# Nanobody variants against human lymphocyte antigen 75

Target, the ricin B-type lectin domain of lymphocyte antigen 75: NDPFTIVHGNTGKCIKPVYGWIVADDCDETEDKLWKWVSQHRLFHLHSQKCLGLDITKSVNELRMFSCDSSAMLWWKCEHHSLYGAARYRLALKDGHGTAISNASDVWKKGGSEESLCDQPYHE

Starting nanobody (VHH): QLQLVESGGGLVQAGGSMRLSCAASRNFGIILMGWHRQAPGKQRELVAKISSVSIYYADSVKGRFTISRDNTKNTVYLQMNSLKVEDTAVYYCAAFTRGSVDFYWGQGTQVTVSS

Structure prediction before any mutation:
């Protein structure tokens, strides 16, 4: 279960959190761009030690980092190159910033590996 | 587990009003309720949602539709005023619970707006 980058297939950029919000940046394997699948379908960020979450209770859905032991909406699943969060909103990039929308066509890949991002080692 | 029952749909003339209701079988764990709609040949789209912290309306209905919730009855309402032919769709009640991964959906209720 090696750490990996999460690559936006449409742009070739990698995602990382900046002050808890998701942005796109040039890909490299610095710790601020490294992620792991962990139990309960969470995406764990190595440098911050936090989990990616999607809060759909706000007027505009908020994609940001949360404590991994919080009850925030931390669930993610990868299917057919799409990365789905709470209520199956799909991860997307808009103007270099991470968001989640219902009709995204964004393609997501695991960087530096032939393994699919959709190979989640923790299932229930 | 959680069941949602919509009521209030039907036929209405353009410019008219209609109120949809959706009763949930229980209130425990519900953190968001809302209304989506699906017109023939189109994808289901969010119309309005309500949580303890915010209310959202799609631009196409803002100013004409009002969502409200009665927590004592586990019921969400959608008041639809100034209805247009393009509002014609099947309207689905949706609820999101703490710990779930997807919406619970009602069976849908048809709203038809005639010119």
């Amino acid at each position: 279960n090696d750490p990996f980058t999460i690559v936006h297939g449409n742009t070739g950029k990698c995602i990382k959190p900046v002050y808890g919000w998701i942005v796109a940046d040039d890909c490299d394997e610095t710790e601020d761009k490294l992620w792991k699948w962990v139990s309960q379908h969470r995406l764990f960020h190595l440098h911050s030690q936090k989990c990616l979450g999607l809060d759909i209770t706000k007027s505009v859905n908020e994609l940001r980092m949360f404590s991994c032991d919080s009850s925030a909406m931390l669930w993610w699943k990868c299917e057919h190159h799409s990365l789905y969060g709470a209520a199956r909103y799909r991860l997307a990039l808009k103007d270099g910033h991470g968001t989640a929308i219902s009709n995204a066509s964004d393609v997501w890949k695991k960087g530096g590996s032939e393994e699919s991002l959709c190979d989640q080692p923790y299932h229930e | 587990q959680l069941q949602l029952v919509e009521s209030g749909g039907g036929l209405v003339q353009a410019g008219g009003s209609m109120r949809l209701s959706c009763a949930a079988s229980r209130n425990f764990g519900i953190i968001l309720m809302g209304w989506h709609r699906q017109a023939p040949g189109k994808q289901r789209e969010l119309v309005a949602k309500i949580s303890s912290v915010s209310i959202y309306y799609a631009d196409s209905v803002k100013g004409r539709f009002t969502i409200s919730r009665d927590n004592t009855k586990n019921t969400v309402y959608l008041q639809m005023n100034s209805l247009k032919v393009e509002d014609t769709a099947v309207y689905y009640c949706a609820a999101f619970t703490r710990g779930s991964v997807d919406f619970y959906w009602g069976q849908g209720t048809q709203v038809t707006v005639s010119s």

The site comprised a target loop running from Ile56 to Ser59, a largely nonpolar patch around Met73, Trp75, Ala86 and Ala87, and the basic residues Lys77 and Arg88. The nanobody's CDR2 hydrogen-bonded to the backbone of the loop, while CDR3 covered the patch. In CDR1, Ile31 lay against target Thr57 and Met73, and Leu32 against target Ile56.

All structures and outcomes here were predicted, and none came from measurement. Residues are numbered sequentially along each chain, without an antibody numbering scheme. Each variant was made from the current lead, initially the starting nanobody, and compared with it.

## CDR2 and the nonpolar face of CDR3

The first variant combined Ser51→Gln + Tyr56→Thr + Phe96→Val. In CDR2, Ser51 had hydrogen-bonded to the backbone of target Thr57, and Tyr56 had rested on target Ser59. In CDR3, Phe96 had covered target Ile56, Met73, Ala86 and Ala87. The combination was predicted to diminish binding and was dropped. No reliable pose emerged, so the loss could not be traced to any contact.

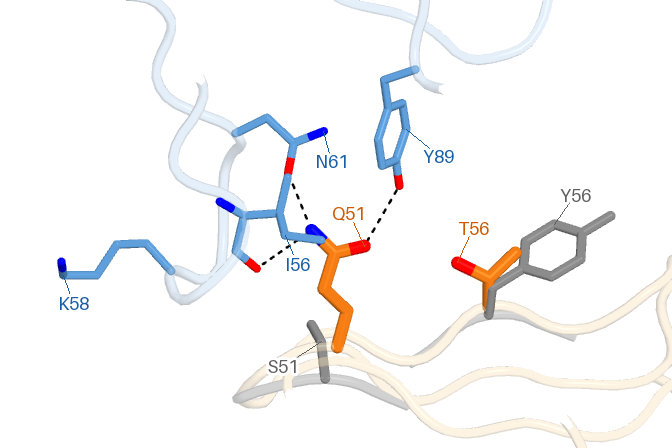
Ser51→Gln + Tyr56→Thr, with the earlier binder overlaid on the new pose, old side chains in gray, new ones in orange, and target Ile56, Lys58, Asn61 and Tyr89 in blue. These views use one predicted model apiece and draw its polar contacts as dashes; some don't hold up in repeat predictions, and the text doesn't count them.

Tyr56→Thr + Phe96→Leu + Ser100→Ile replaced the same two aromatics, along with a CDR3 serine that had no stable partner. Predicted binding was about unchanged, and the starting nanobody remained the current lead. Thr56 met target Lys58 and Ser59 and hydrogen-bonded to the Thr57 backbone, Leu96 touched target Met73 and Ala86, and the Ile100 backbone bonded to target Trp75. Hydrogen bonds to target Asn61 and Asn103 disappeared, perhaps offsetting the gains.

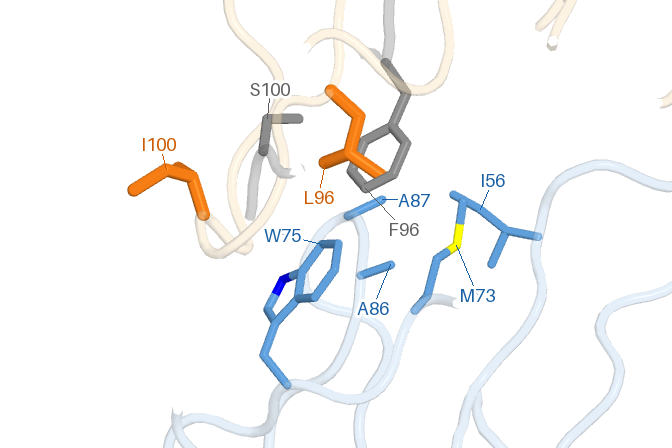
Phe96→Leu + Ser100→Ile beside target Ile56, Met73, Trp75, Ala86 and Ala87.

Ser100→Ile was next made alone, at that same unengaged serine. It was predicted to diminish binding and was set aside. The nanobody could not be placed with confidence, and extra nonpolar bulk here appeared to be no benefit in the starting sequence.

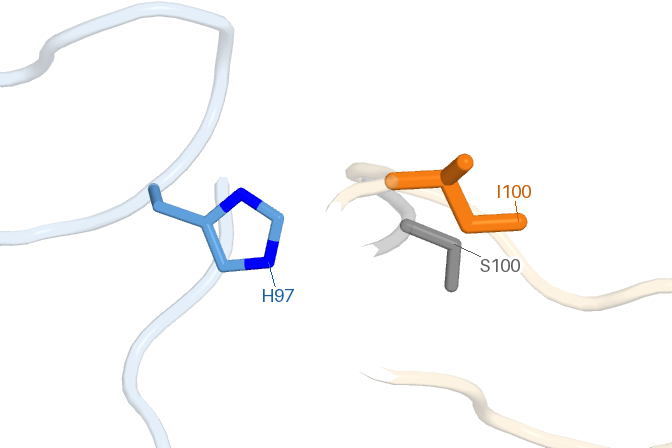
Ser100→Ile near target His97, with the earlier binder overlaid on the new pose.

Lys49→Asp + Val53→Ser + Tyr56→Thr altered only CDR2. Lys49 had hydrogen-bonded to target Asn61 and the backbone of Ile56 and Lys58, Val53 had leaned on target Thr57 and Lys58, and Tyr56 on target Ser59. Diminished binding was predicted, and the variant was discarded. Its pose was uncertain. Aspartate cannot donate hydrogen bonds to backbone carbonyls as lysine does, which may have mattered, though that swap was not isolated.

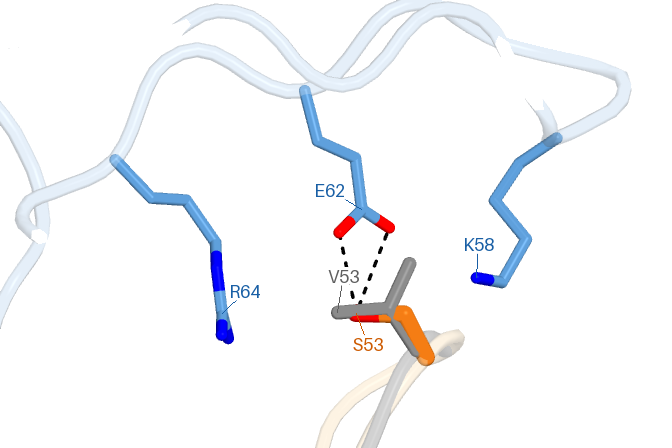
Val53→Ser near target Lys58, Glu62 and Arg64, with the earlier binder superimposed on the new pose.

Phe96→Leu + Ser100→Ile + Phe103→Tyr altered only CDR3: the ring on the nonpolar patch, the free serine, and a second ring that had touched target Ile56 and Ala87. This set was predicted to boost binding and became the current lead. Leu96 sat against target Ile56 and Met73, Tyr103 kept target Ala87, and the Ile100 backbone hydrogen-bonded to target Trp75. Binder Ile31 and Arg98 also closed onto Trp75, and Val101 reached target Lys77, although some contacts elsewhere were lost. The smaller leucine may have let CDR3 settle differently, but the credit belonged to the swaps jointly.

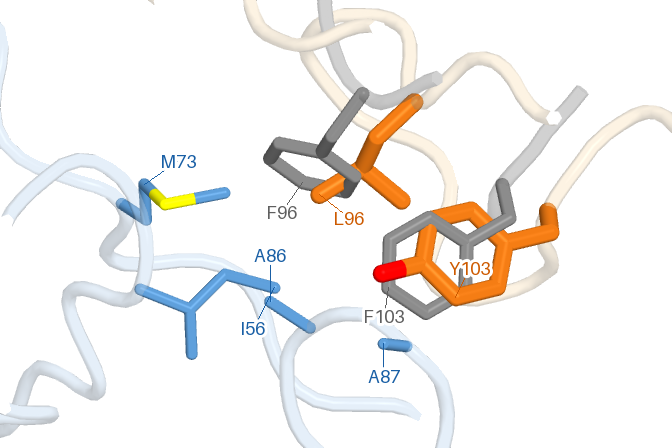
Phe96→Leu + Phe103→Tyr beside target Ile56, Met73, Ala86 and Ala87.

## CDR3 around target Trp75 and Arg88

Gly99→Tyr put a large ring where the binder had only grazed target Trp75. It was predicted to diminish binding sharply and was not kept. No dependable pose was found. The turn may have needed glycine's backbone freedom, or simply lacked room for a ring.

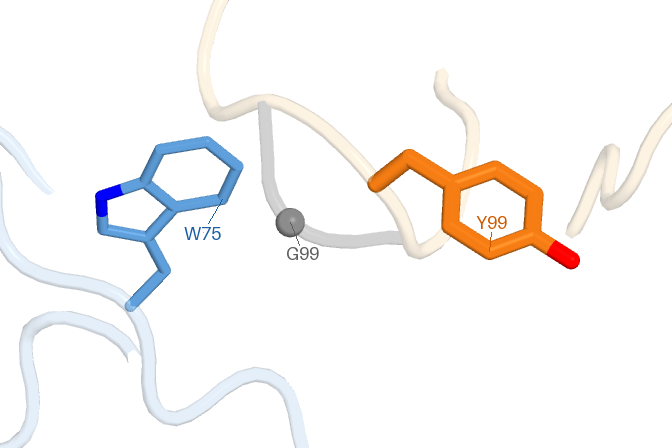
Gly99→Tyr next to target Trp75.

Ser51→Thr + Arg98→Trp + Tyr103→Trp followed. Ser51 had bonded to the backbone of target Thr57, Arg98 had bonded to that of target Ser71 while lying on Trp75, and Tyr103 had touched target Ala87. The swaps were predicted to diminish binding, so the current lead stood. Thr51 and Trp103 retained their packing partners and Trp98 met target Gln40 and Trp75, but both hydrogen bonds were gone. The added aromatic surface apparently did not make up for what was lost.

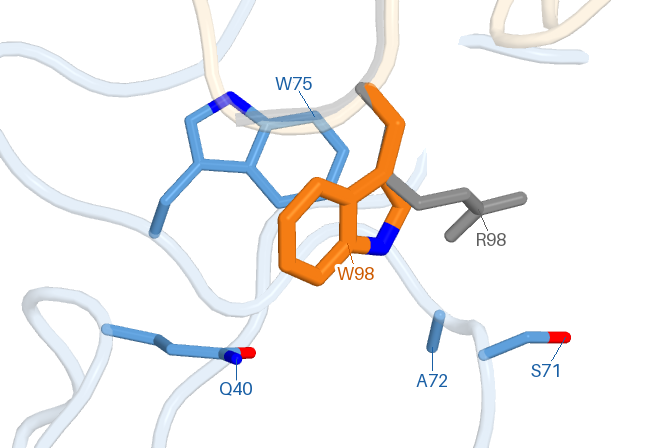
Arg98→Trp among target Gln40, Ser71, Ala72 and Trp75.

Before Val53→Asn + Val101→Tyr + Asp102→Gln, Val53 had touched target Thr57. Val101 had fitted against target Lys77 and Gly85 and paired backbone to backbone with Ala87 and Arg88, while Asp102 had formed salt bridges with target Lys77 and Arg88. Predicted binding was greatly diminished, and the set was dropped. The pose was unresolved; removing the charge and crowding the backbone pairing were both plausible causes.

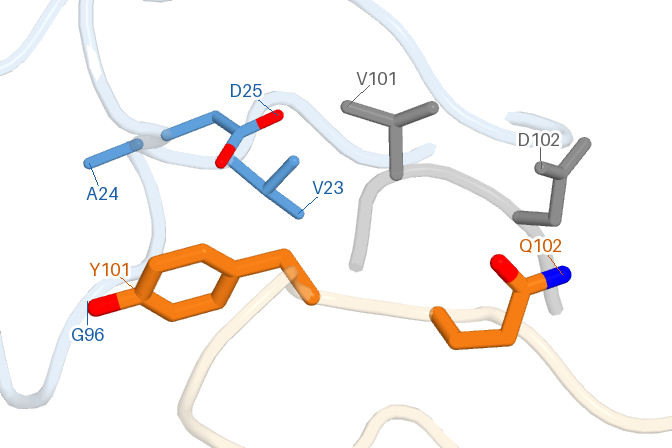
Val101→Tyr + Asp102→Gln near target Val23, Ala24, Asp25 and Gly96, with the earlier binder overlaid on the new pose.

Ile100→Ser restored the original residue at a position whose backbone had bonded to target Trp75. The prediction was that this probably diminished binding, and isoleucine stayed. Serine kept the bond, but binder Asp102 no longer nestled against target Arg88, and Lys49 lost target Asn61. Since isoleucine had been unfavorable in the starting nanobody, any benefit seemed to depend on the accompanying CDR3 swaps.

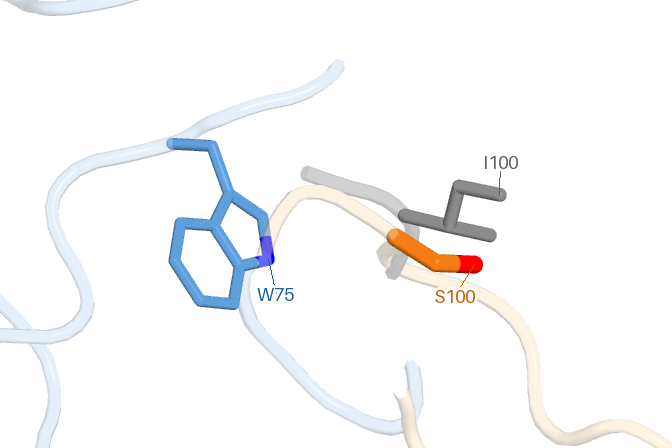
Ile100→Ser next to target Trp75.

Ser52→Asp + Leu96→Phe + Ile100→Asp changed a CDR2 serine with no regular partner, the leucine on target Ile56 and Met73, and the isoleucine bonded to target Trp75. Together they were predicted to diminish binding severely, and none was retained. There was no trustworthy pose to interpret. Two new carboxylates may have been costly to bring near the target, but their effect could not be separated from that of the returning ring.

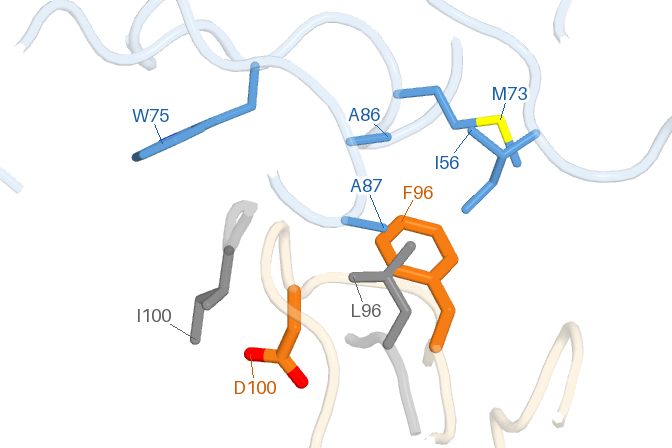
Leu96→Phe + Ile100→Asp beside target Ile56, Met73, Trp75, Ala86 and Ala87.

## CDR2 along the target's Ile56–Ser59 loop

Tyr56→Thr, now alone, replaced a ring that only brushed target Ser59 in the current lead. The swap was predicted to boost binding and was carried forward. Thr56 settled against Ser59, and binder Lys49 regained its bond to the target Lys58 backbone, although the bonds from Lys49 to target Asn61 and from Ser51 to target Thr57 were lost. A compact side chain probably fitted this loop better. The same swap had appeared in three discarded combinations, which had been a poor guide to its effect here.

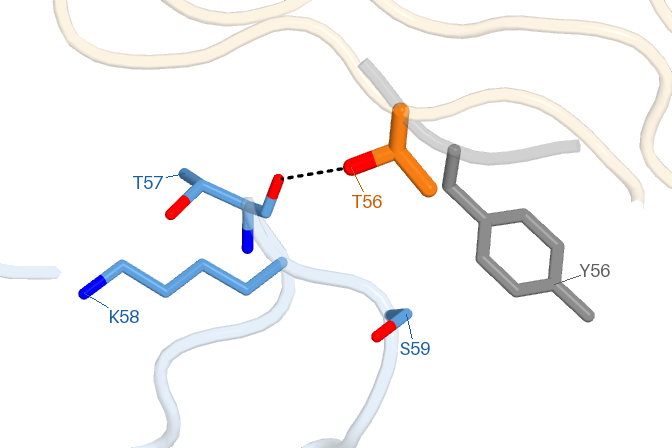
Tyr56→Thr alongside target Thr57, Lys58 and Ser59.

Lys49→Tyr exchanged the amine that had bonded to the backbone of target Ile56 and Lys58 for a phenol. Binding was predicted to diminish steeply, so lysine stayed. The variant had no convincing placement. A rigid ring presumably could not reach the carbonyls as the flexible, charged lysine had.

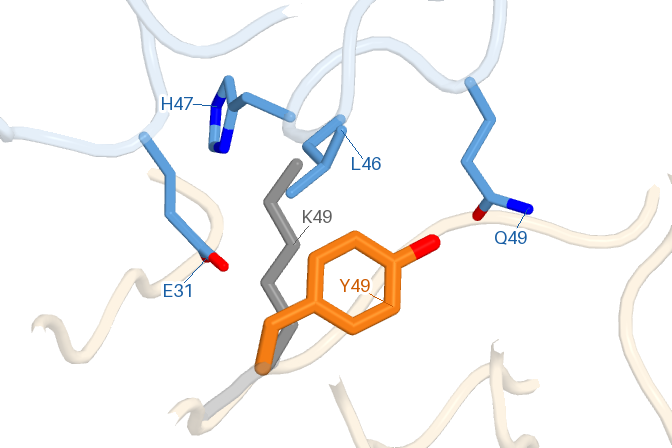
Lys49→Tyr near target Glu31, Leu46, His47 and Gln49, with the earlier binder superimposed on the new pose.

Val53→Glu introduced an acid where valine had made only glancing contact with target Thr57. A boost in binding was predicted, making this variant the current lead. Glu53 formed a salt bridge with target Lys58, and the other contacts held steady. Trading a marginal nonpolar contact for a complementary charge was the likely source of the gain.

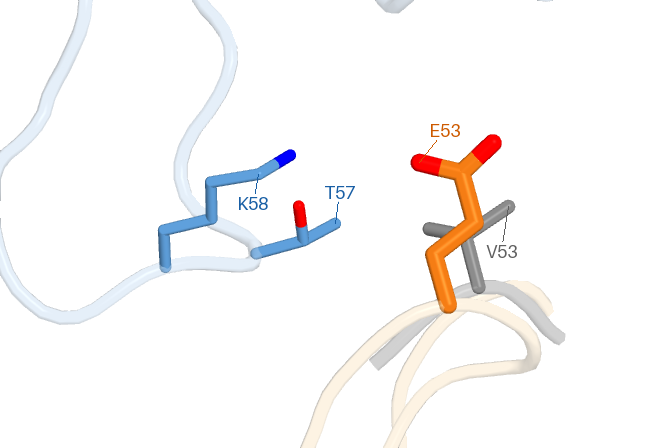
Val53→Glu alongside target Thr57 and Lys58.

Ser51→Asn enlarged a residue that had rested on target Thr57. It was predicted to diminish binding and was left out. Asn51 still touched Thr57, and binder Thr56 additionally reached target Lys58, so the contacts did not explain the result. Limited space would fit the earlier glutamine and threonine variants too, though both carried other swaps.

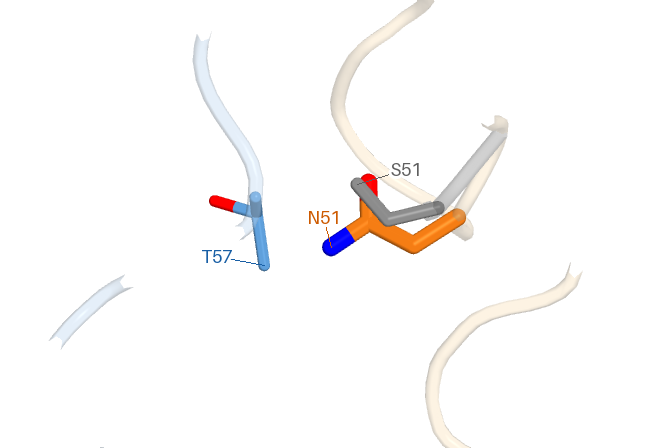
Ser51→Asn next to target Thr57.

## CDR3 side chains and CDR1

Leu96→Tyr placed a phenol where leucine had been lying against target Ile56. Strongly diminished binding was predicted, and leucine was retained. The pose could not be established. Because phenylalanine had been accommodated in the starting nanobody, ring size alone seemed an incomplete explanation; the hydroxyl may have been poorly suited to the nonpolar patch, or the altered CDR3 may have left less room.

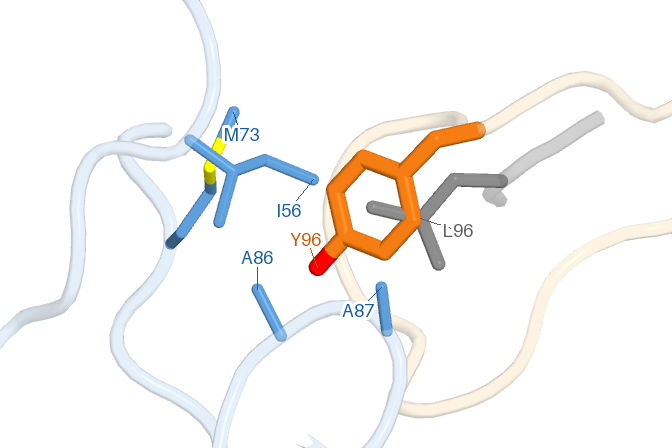
Leu96→Tyr beside target Ile56, Met73, Ala86 and Ala87.

Asp102→Tyr replaced the acid that had lain against target Arg88 and formed a salt bridge with it. This was predicted to diminish binding by a wide margin, and aspartate stayed. Although no reliable complex emerged, the result suggested that the charge pair mattered, in line with the earlier variant carrying neutral glutamine here.

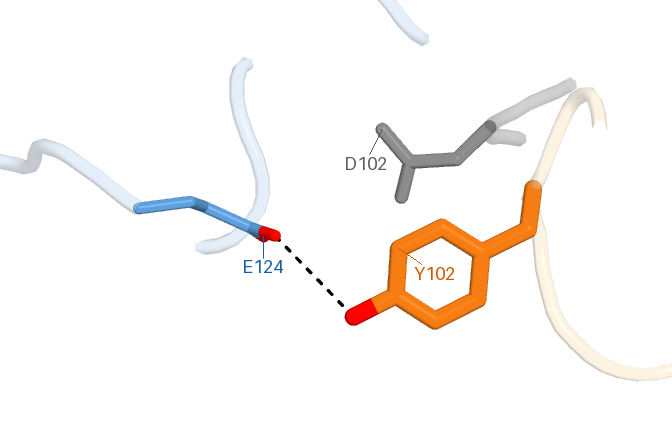
Asp102→Tyr near target Glu124, with the earlier binder overlaid on the new pose.

Phe28→Ser removed a CDR1 ring that had no lasting contact with the target. Predicted binding stayed essentially level, and the swap was not adopted. Ser28 was equally unengaged, which probably explained the indifference. Elsewhere, binder Leu96 picked up target Ala86, while Arg98 lost its bond to the target Ser71 backbone.

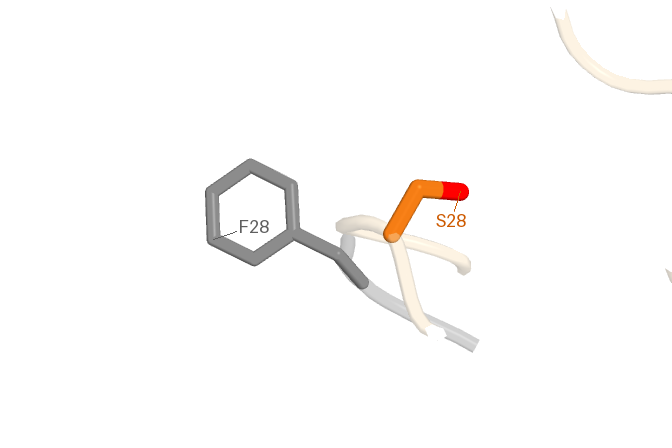
Phe28→Ser, with no target residue near enough to be drawn.

## The whole interface

The best design overall: QLQLVESGGGLVQAGGSMRLSCAASRNFGIILMGWHRQAPGKQRELVAKISSESITYADSVKGRFTISRDNTKNTVYLQMNSLKVEDTAVYYCAALTRGIVDYYWGQGTQVTVSS

It carried Val53→Glu + Tyr56→Thr + Phe96→Leu + Ser100→Ile + Phe103→Tyr. Together these were predicted to boost binding greatly over the starting nanobody, with moderate confidence in the modelled interface.

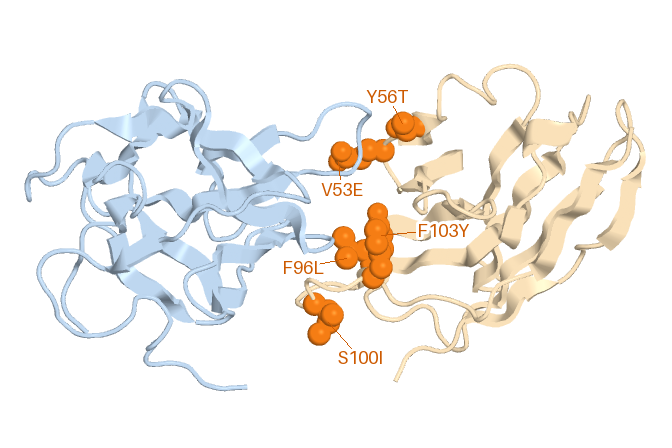
The final complex, with the target in pale blue, the binder in pale orange, and side chains that differ from the start as orange spheres.

Along the target's Ile56–Ser59 loop, the predictions favored a polar CDR2: Lys49 and Ser54 to hydrogen-bond to the target backbone, an acid at 53 to pair with target Lys58, and compact residues at 51 and 56.

Over the nonpolar patch and neighboring target Ile56, they favored aliphatic side chains at binder positions 31, 32 and 96, with Leu96, Ile100 and Tyr103 best treated as a set. Binder Arg98 and the Ile100 backbone engaged target Trp75, Val101 paired with the backbone of target Ala87 and Arg88, and Asp102 supplied a negative charge for that arginine.

The predictions argued most clearly against tyrosine in place of binder Lys49, Leu96, Gly99 or Asp102, and also against enlarging Ser51. Overall, they favored matched charges, backbone hydrogen bonds and modestly sized side chains over added aromatic bulk.